# Editing a nanobody against a RelE/ParE family toxin

The target was a type II toxin-antitoxin system RelE/ParE family toxin from a Dehalococcoidia bacterium.

Target sequence: MLAEVRWTPFADSQYQALTRRFPRARAAIDGALRTIGVAGRQLPVAPNSGGLRTVETRRLASVPHLVLIFSEDSEGVFWVEEIRLLQRPAP

Starting nanobody, numbered sequentially along its chain: QVQLVESGGGLVQAGGSLRLSCVVSGSISSSSVVGWYRQAPGKQRELVAAIIDEDNALYVDSVKGRFTISKDNAKKTVYLQMNSLKPEDTADYFCNLNTFSRRNKNVWGQGTQVTVSS

Co-folded model of the target and the binder:
Amino acid sequence: MLAEVRWTPFADSQYQALTRRFPRARAAIDGALRTIGVAGRQLPVAPNSGGLRTVETRRLASVPHLVLIFSEDSEGVFWVEEIRLLQRPAP
Amino acid sequence: QVQLVESGGGLVQAGGSLRLSCVVSGSISSSSVVGWYRQAPGKQRELVAAIIDEDNALYVDSVKGRFTISKDNAKKTVYLQMNSLKPEDTADYFCNLNTFSRRNKNVWGQGTQVTVSS
């Protein structure tokens, strides 16, 4: 079965703000969500993070390069904890 | 509402090929993944393949190299090309849509039977 993915209120508010500011970021973030849902357990846990995993968005023109930070709970549900900006969008 | 309709199942000799189609109707979020599952008699439903994007898909090990999942966005259709079929591939095949957003959805088709004879 594909993973269940939930959102913390903090990450959800970041998603709304990012997609309002950068409407084309929606496709990039949604692509990363698909990766979490299909293959998230195959992604390595970051060292010294207490169990956090990351997935970067695809690099797209006029879209910020982002990383989604996510965790797995005891029931195997993935939680998007935070979205961070890695690089401002290319001119 | 989203609906999924499978087609393309049937009876085929071992070593043969089939192409399953899943037509998706309704509004689809870009955070959605369409996948193929199968269920043999007396067994639990298992993931066969899921498409992440045009260049990225996940396959269960038993079908790698034999099955290919693909999509046609214009026709809103997801395909499962099944080659080198084995009797062990005999199952009811289901299309599934999973949405990985705050509005989680998990939608199933009615299934299409694949029977592989020796």

Every structure and every change in binding here was computed, not measured.

## Step 1: Arg103Gly and Asn104Ser

We began in the binder's CDR3 loop, where Arg103 had no stable contact and Asn104 hydrogen-bonded to the backbone of target Val5. Checked in silico, Arg103Gly with Asn104Ser looked like a wash, so the starting design remained the current lead. Neither new residue held on to the target, which suggested that the lost hydrogen bond had been worth little.

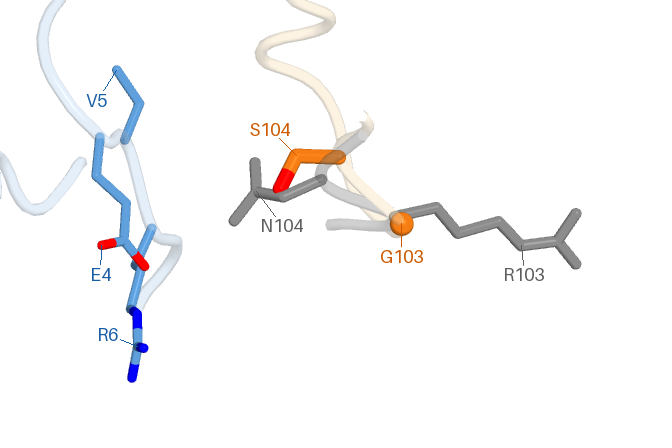
Arg103Gly and Asn104Ser near target Glu4, Val5 and Arg6, with old side chains gray, new ones orange and target residues blue. In every panel, a dashed line is a polar contact in that particular model; a bond that most other predictions lack is treated as absent in the text.

## Step 2: Asp53Glu and Asp55Gly

Over in CDR2, Asp53 formed a salt bridge with target Arg58, while Asp55 had no lasting partner. Adding these edits was expected to weaken binding, and they were dropped. The longer Glu53 paired with target Arg34 instead. Elsewhere, some packing was gained and some lost, and binder Ser30 gave up its hydrogen bond to target Asp30. That rearrangement may have been a poor trade.

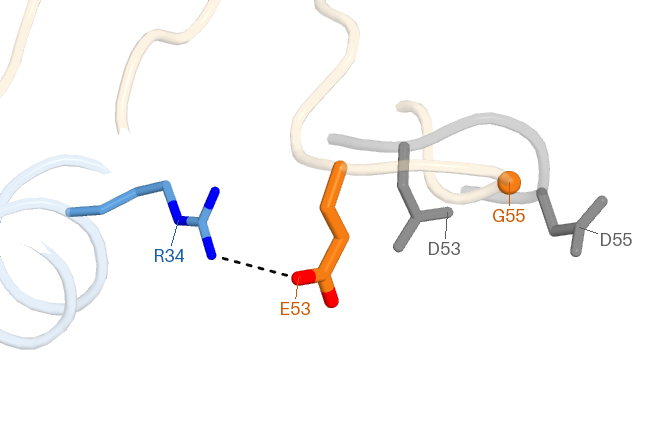
Asp53Glu and Asp55Gly beside target Arg34, with the old binder laid onto the new pose.

## Step 3: Phe100Tyr, Arg103Asp and Asn104Arg

Back in CDR3, Phe100 rested against target Leu2, Val5, Leu33 and Gly37, a largely hydrophobic patch. Binder Arg103 had no regular partner, and Asn104 bonded to the target's Val5 backbone. Versus the current lead, the variant was predicted to bind worse. It had no reliable placement, so contacts could not tell us whether the added hydroxyl or the rearranged charges mattered.

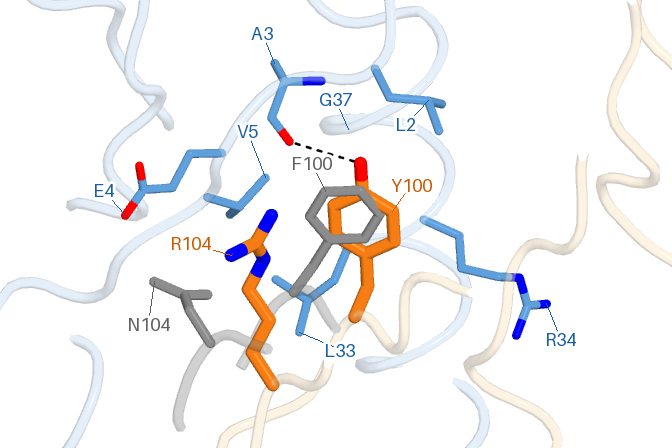
Phe100Tyr and Asn104Arg near target Leu2 through Val5, Leu33, Arg34 and Gly37.

## Step 4: Phe100Met, Ser101Val and Asn104Met

Here methionines replaced the binder's ring on that patch and the asparagine bonded to target Val5. Valine replaced Ser101, which only grazed target Val5 and Trp7. Per the model, the trio probably lowered affinity sharply. No dependable pose emerged. A flexible methionine may have covered the patch less well than a flat ring, though that edit was not isolated.

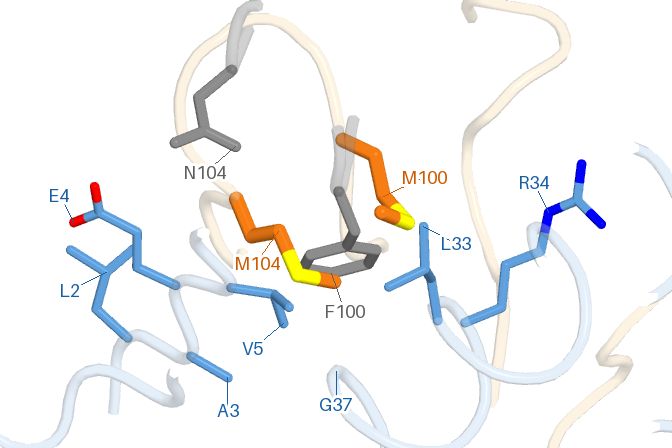
Phe100Met and Asn104Met with target residues including Leu2, Val5 and Leu33.

## Step 5: Ser31Asn, Ser32Ile and Asn104Pro

In CDR1, Ser31 lay against target Asp30 and Ser32 brushed target Arg34; in CDR3, Asn104 had its bond to target Val5. These edits were flagged in the prediction as probably far looser than the current lead. The binding geometry was uncertain. Larger side chains might have crowded CDR1, or proline might have distorted CDR3.

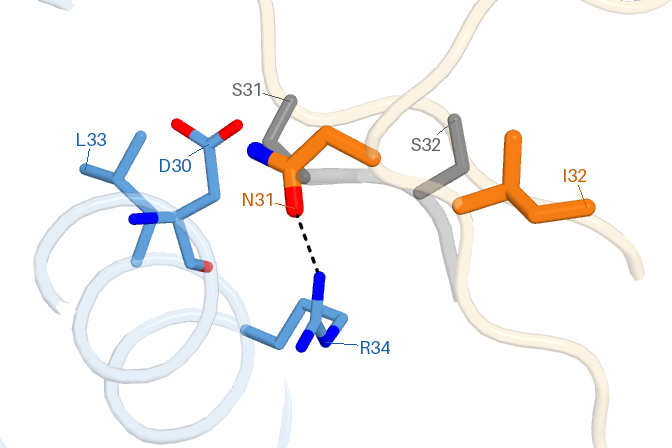
Ser31Asn and Ser32Ile beside target Asp30, Leu33 and Arg34.

## Step 6: Leu58Val, Phe100Leu and Arg102Phe

Binder Leu58 touched target Val38, Phe100 covered the hydrophobic patch, and Arg102 made a salt bridge with target Asp12. Checked in silico, the combination looked like a major downgrade. There was no trustworthy pose to inspect, but shrinking two hydrophobic side chains while removing a charge pair plausibly cost too much.

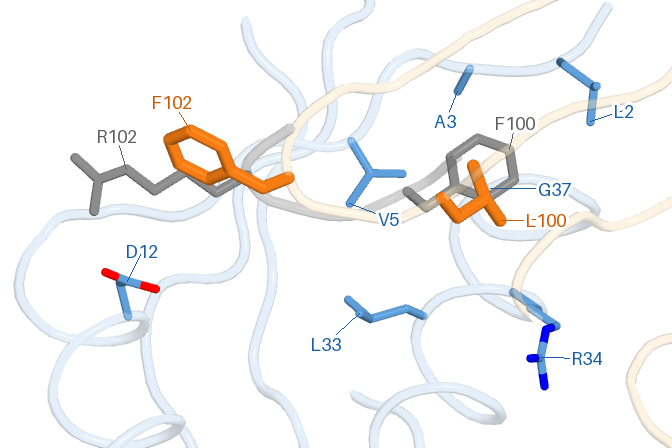
Phe100Leu and Arg102Phe with target residues including Val5, Asp12 and Leu33.

## Step 7: Ser30Asp and Phe100Thr

Binder Ser30 hydrogen-bonded to target Asp30 and made a backbone hydrogen bond with target Arg34, while Phe100 occupied the patch. Adding these edits was expected to make binding much weaker. The model could not settle on a placement. Two acids may have repelled each other, and small, polar threonine was probably a poor substitute for the ring.

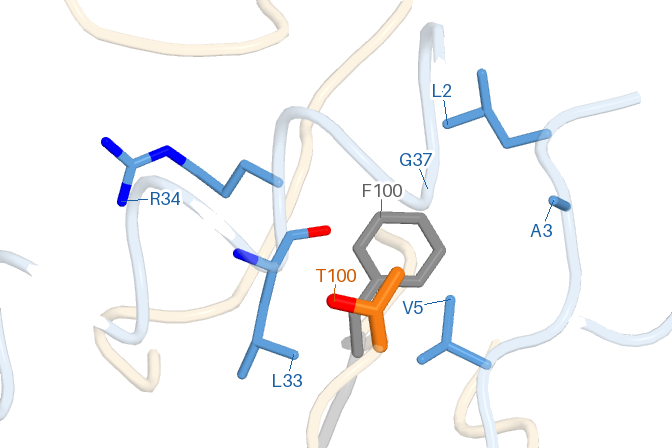
Phe100Thr near target Leu2, Val5 and Leu33, with the variant laid onto the earlier design's pose.

## Step 8: Ser32Trp, Phe100Arg and Arg102Pro

This step changed three binder contacts: Ser32's light touch on target Arg34, Phe100's hydrophobic packing, and Arg102's bridge to target Asp12. Per the model, affinity probably fell steeply. Without a credible pose we could only infer why: a charge on a greasy patch, a bulky tryptophan and a backbone-restricting proline were all candidates.

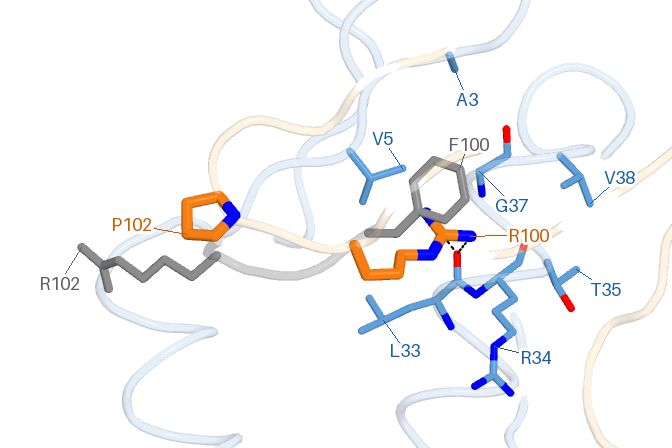
Phe100Arg and Arg102Pro with target residues including Val5, Leu33, Arg34 and Val38.

## Step 9: Ser30Arg and Leu58Gln

Binder Ser30 bonded to target Asp30 and Arg34, and binder Leu58 leaned on target Val38. Versus the current lead, this pair bound worse in the model, with no clear placement. You might have expected arginine to pair with target Asp30, but nearby Arg34 could have repelled it. Glutamine also offered a polar group to a hydrophobic neighbour.

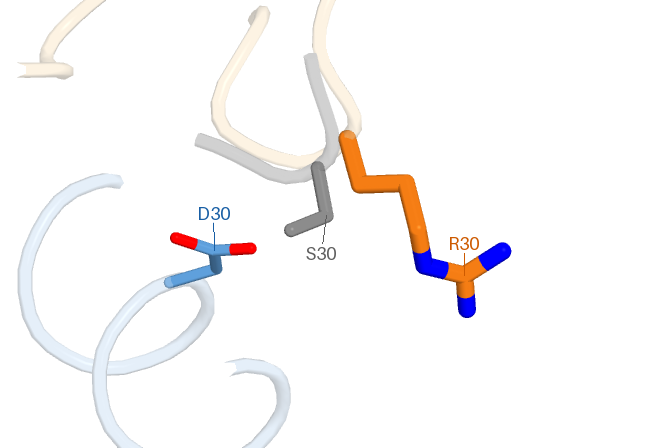
Ser30Arg beside target Asp30.

## Step 10: Leu58Ile and Phe100Ile

Both binder positions stayed hydrophobic here: Leu58, which met target Val38, and Phe100, on the patch. The two isoleucines were flagged as probably much looser in predicted binding than the current lead. No firm contacts could be read. The result hinted that side-chain shape mattered as well as greasiness at one or both sites.

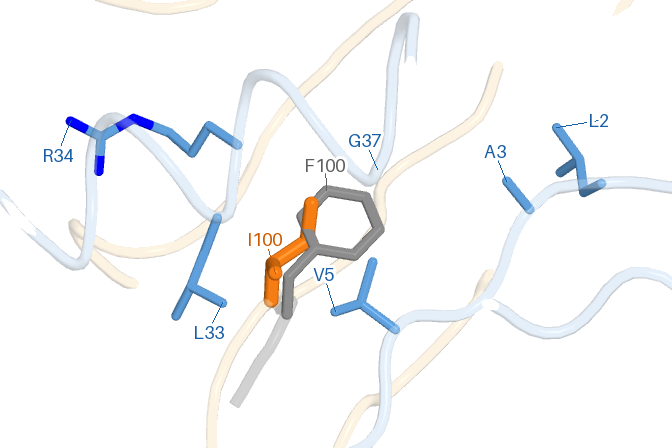
Phe100Ile with target residues including Leu2, Val5, Leu33 and Gly37.

## Step 11: Ser31Val and Asp55Leu

Binder Ser31 sat against target Asp30, and binder Asp55 had no persistent contact. Checked in silico, these edits looked like a large downgrade. The pose was unresolved, so contacts offered no explanation. Valine may have suited its acidic neighbour poorly, but the leucine could also have contributed.

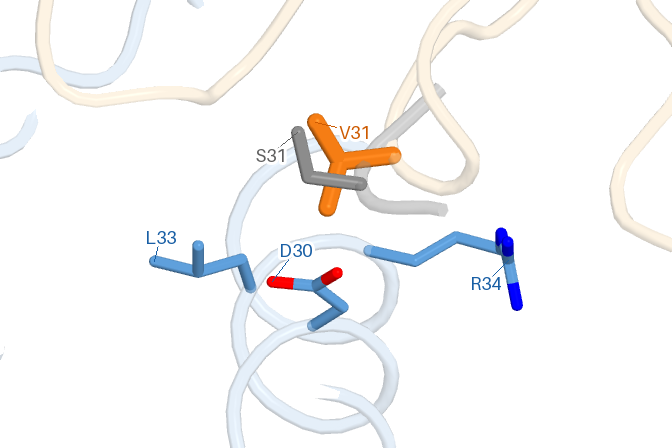
Ser31Val near target Asp30, Leu33 and Arg34.

## Step 12: Phe100Gly and Arg102Ser

Next came the binder's Phe100, on the hydrophobic patch, and Arg102, paired with target Asp12. Putting glycine and serine there was expected to weaken binding greatly. The model found no convincing arrangement, perhaps because both the ring's packing surface and the salt bridge's positive charge were gone.

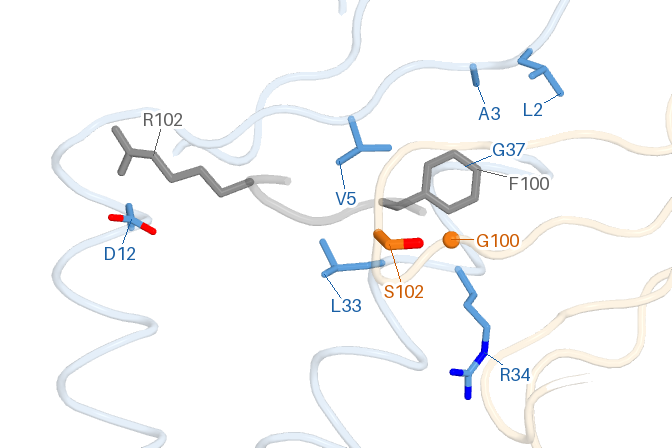
Phe100Gly and Arg102Ser with target residues including Val5, Asp12 and Leu33.

## Step 13: Ser32Leu, Asn98Leu and Asn104Asp

The binder's Ser32 skimmed target Arg34, its Asn98 touched target Leu2, and its Asn104 bonded to target Val5. Versus the current lead, still the starting design, the variant was predicted to bind far worse. Its placement was doubtful. Asp104 might have been repelled by target Glu4, or either leucine might have fitted badly.

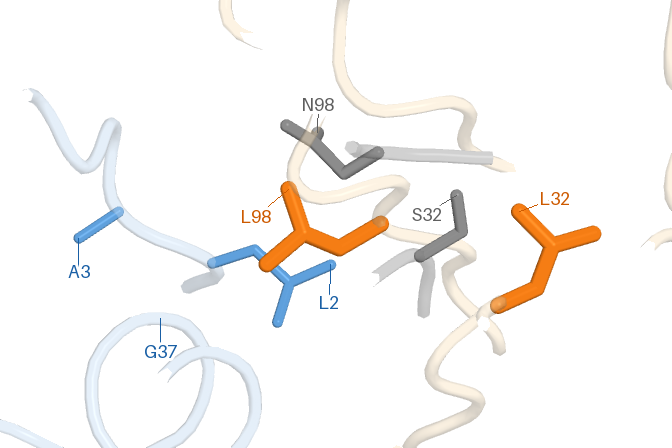
Ser32Leu and Asn98Leu near target Leu2, Ala3 and Gly37.

## Step 14: Ser101Thr and Arg102Tyr

Binder Ser101 only grazed target Val5 and Trp7, while Arg102 held its salt bridge with target Asp12. Per the model, this pair probably boosted affinity, and it became the current lead.

Thr101 now rested on target Asp30. Tyr102 lay against target Trp7, Asp12 and Tyr15, hydrogen-bonded to Asp12 and Gln16, and made a backbone hydrogen bond with Asp30. A ring with a hydroxyl seemed to suit this mixed aromatic and polar surface, although the credit belonged to both edits together.

The pose also shifted. Binder Ser30 lost both hydrogen bonds, Ser31 traded its contact with target Asp30 for a backbone bond with target Arg34, and binder Phe100 gained packing against that arginine.

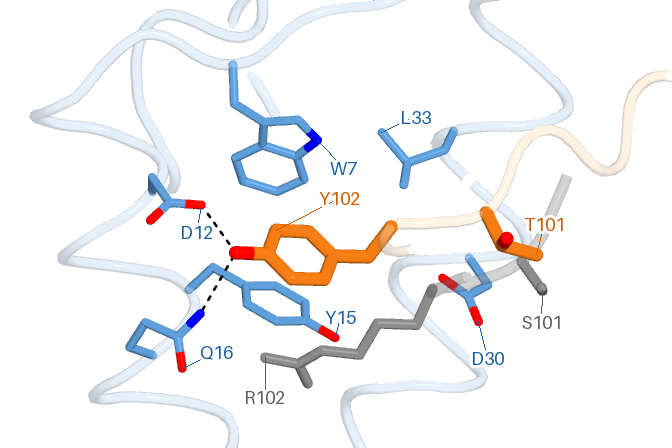
Ser101Thr and Arg102Tyr near target Trp7, Asp12, Tyr15, Gln16 and Asp30, with the old binder laid onto the new pose.

## Step 15: Val33Ser and Ile52Val

In the current lead, Val33 touched target Leu2, while Ile52 pressed against target Val38 and made a backbone hydrogen bond with target Arg34. The model flagged these edits as probably far looser in binding, and they were discarded. No secure pose remained. Trimming both side chains plausibly removed useful hydrophobic packing.

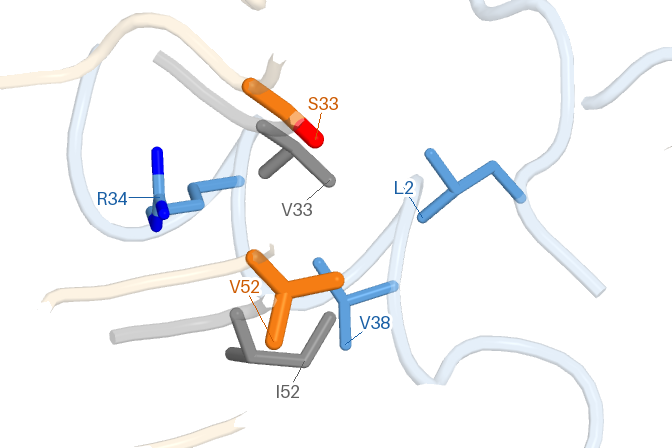
Val33Ser and Ile52Val near target Leu2, Arg34 and Val38.

## Step 16: Ile52Glu and Thr101Leu

Binder Ile52 contacted target Arg34 and Val38, and binder Thr101 met target Asp30. Checked in silico, the pair looked like a severe downgrade, so the current lead stood. The new contacts were too uncertain to read. A charge beside a valine and a larger, greasy group beside an aspartate were both possible mismatches.

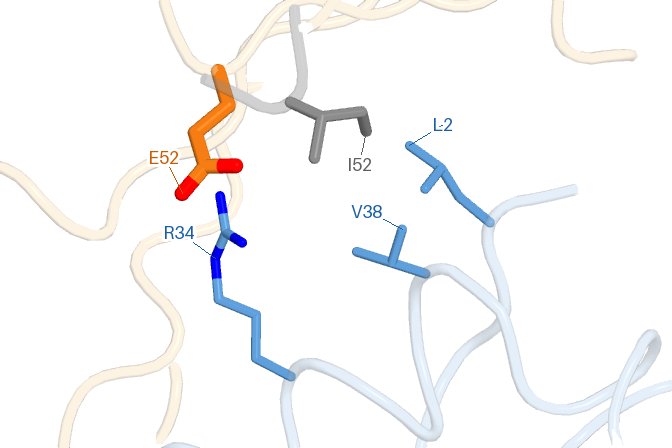
Ile52Glu near target Leu2, Arg34 and Val38, with the variant laid onto the earlier design's pose.

## Step 17: Asn98Lys, Phe100Tyr and Asn104Phe

In the current lead's pose, Asn98 and Asn104 had no stable contacts, and Phe100 lay against target Arg34 and Gly37. Adding these three edits was expected to make binding tighter, and all were kept.

Lys98 reached target Leu2, and Phe104 settled against target Glu4. Tyr100 covered target Ala3, Val5, Leu33, Arg34 and Gly37, and hydrogen-bonded to the Ala3 backbone. A backbone bond with target Arg34 passed from binder Ser31 to Ser32, and binder Val33 also met that arginine. Binder Tyr102 gained a backbone bond with target Trp7.

Remember that Phe100Tyr was also in step 3, which lost ground. Its value may have depended on the pose, or its companion edits may have decided both outcomes.

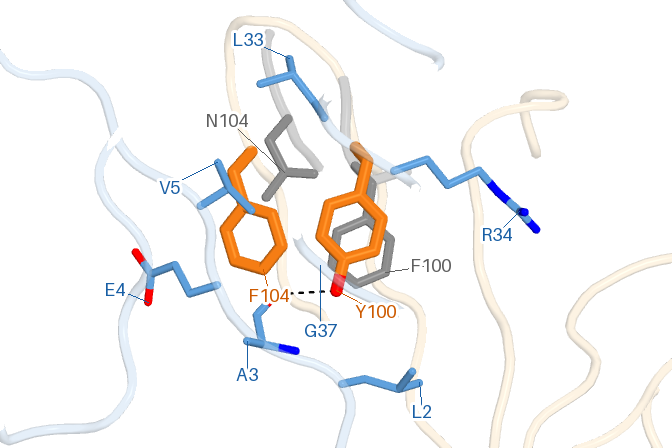
Phe100Tyr and Asn104Phe near target Leu2 through Val5, Leu33, Arg34 and Gly37.

## The design with Asn98Lys, Phe100Tyr, Ser101Thr, Arg102Tyr and Asn104Phe

Step 17 gave us the best design overall. With five edits, all in CDR3, it was predicted to bind far better than the start, and its modelled interface was confident.

Final sequence: QVQLVESGGGLVQAGGSLRLSCVVSGSISSSSVVGWYRQAPGKQRELVAAIIDEDNALYVDSVKGRFTISKDNAKKTVYLQMNSLKPEDTADYFCNLKTYTYRFKNVWGQGTQVTVSS

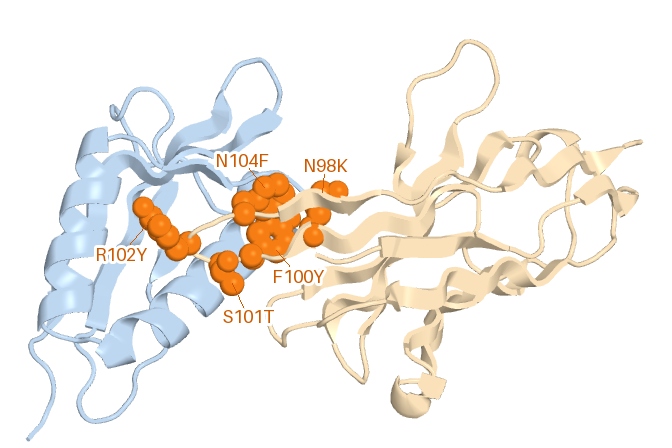
The whole final complex, with the target pale blue, the binder pale orange and side chains that differ from the start as orange spheres.

So what did this target want? The predictions favored two binder tyrosines at the heart of the interface, each combining ring packing with hydrogen bonding. Tyr100 covered the patch between target Val5 and the helix carrying Leu33 and Gly37. Tyr102 engaged target Trp7, Asp12, Tyr15 and Gln16. Around them, the favored binder had a long lysine at 98, a small polar threonine at 101 and an aromatic ring at 104.

Outside CDR3, the predictions favored keeping hydrophobic Val33 and Ile52 against target Leu2 and Val38, along with the small CDR1 serines near target Asp30 and Arg34. They disfavored every variant that put a nonaromatic residue at binder position 100, enlarged the serines at 30 to 32, or made 33 or 52 smaller or more polar. Because edits always came in groups, these preferences remained inferences from combinations.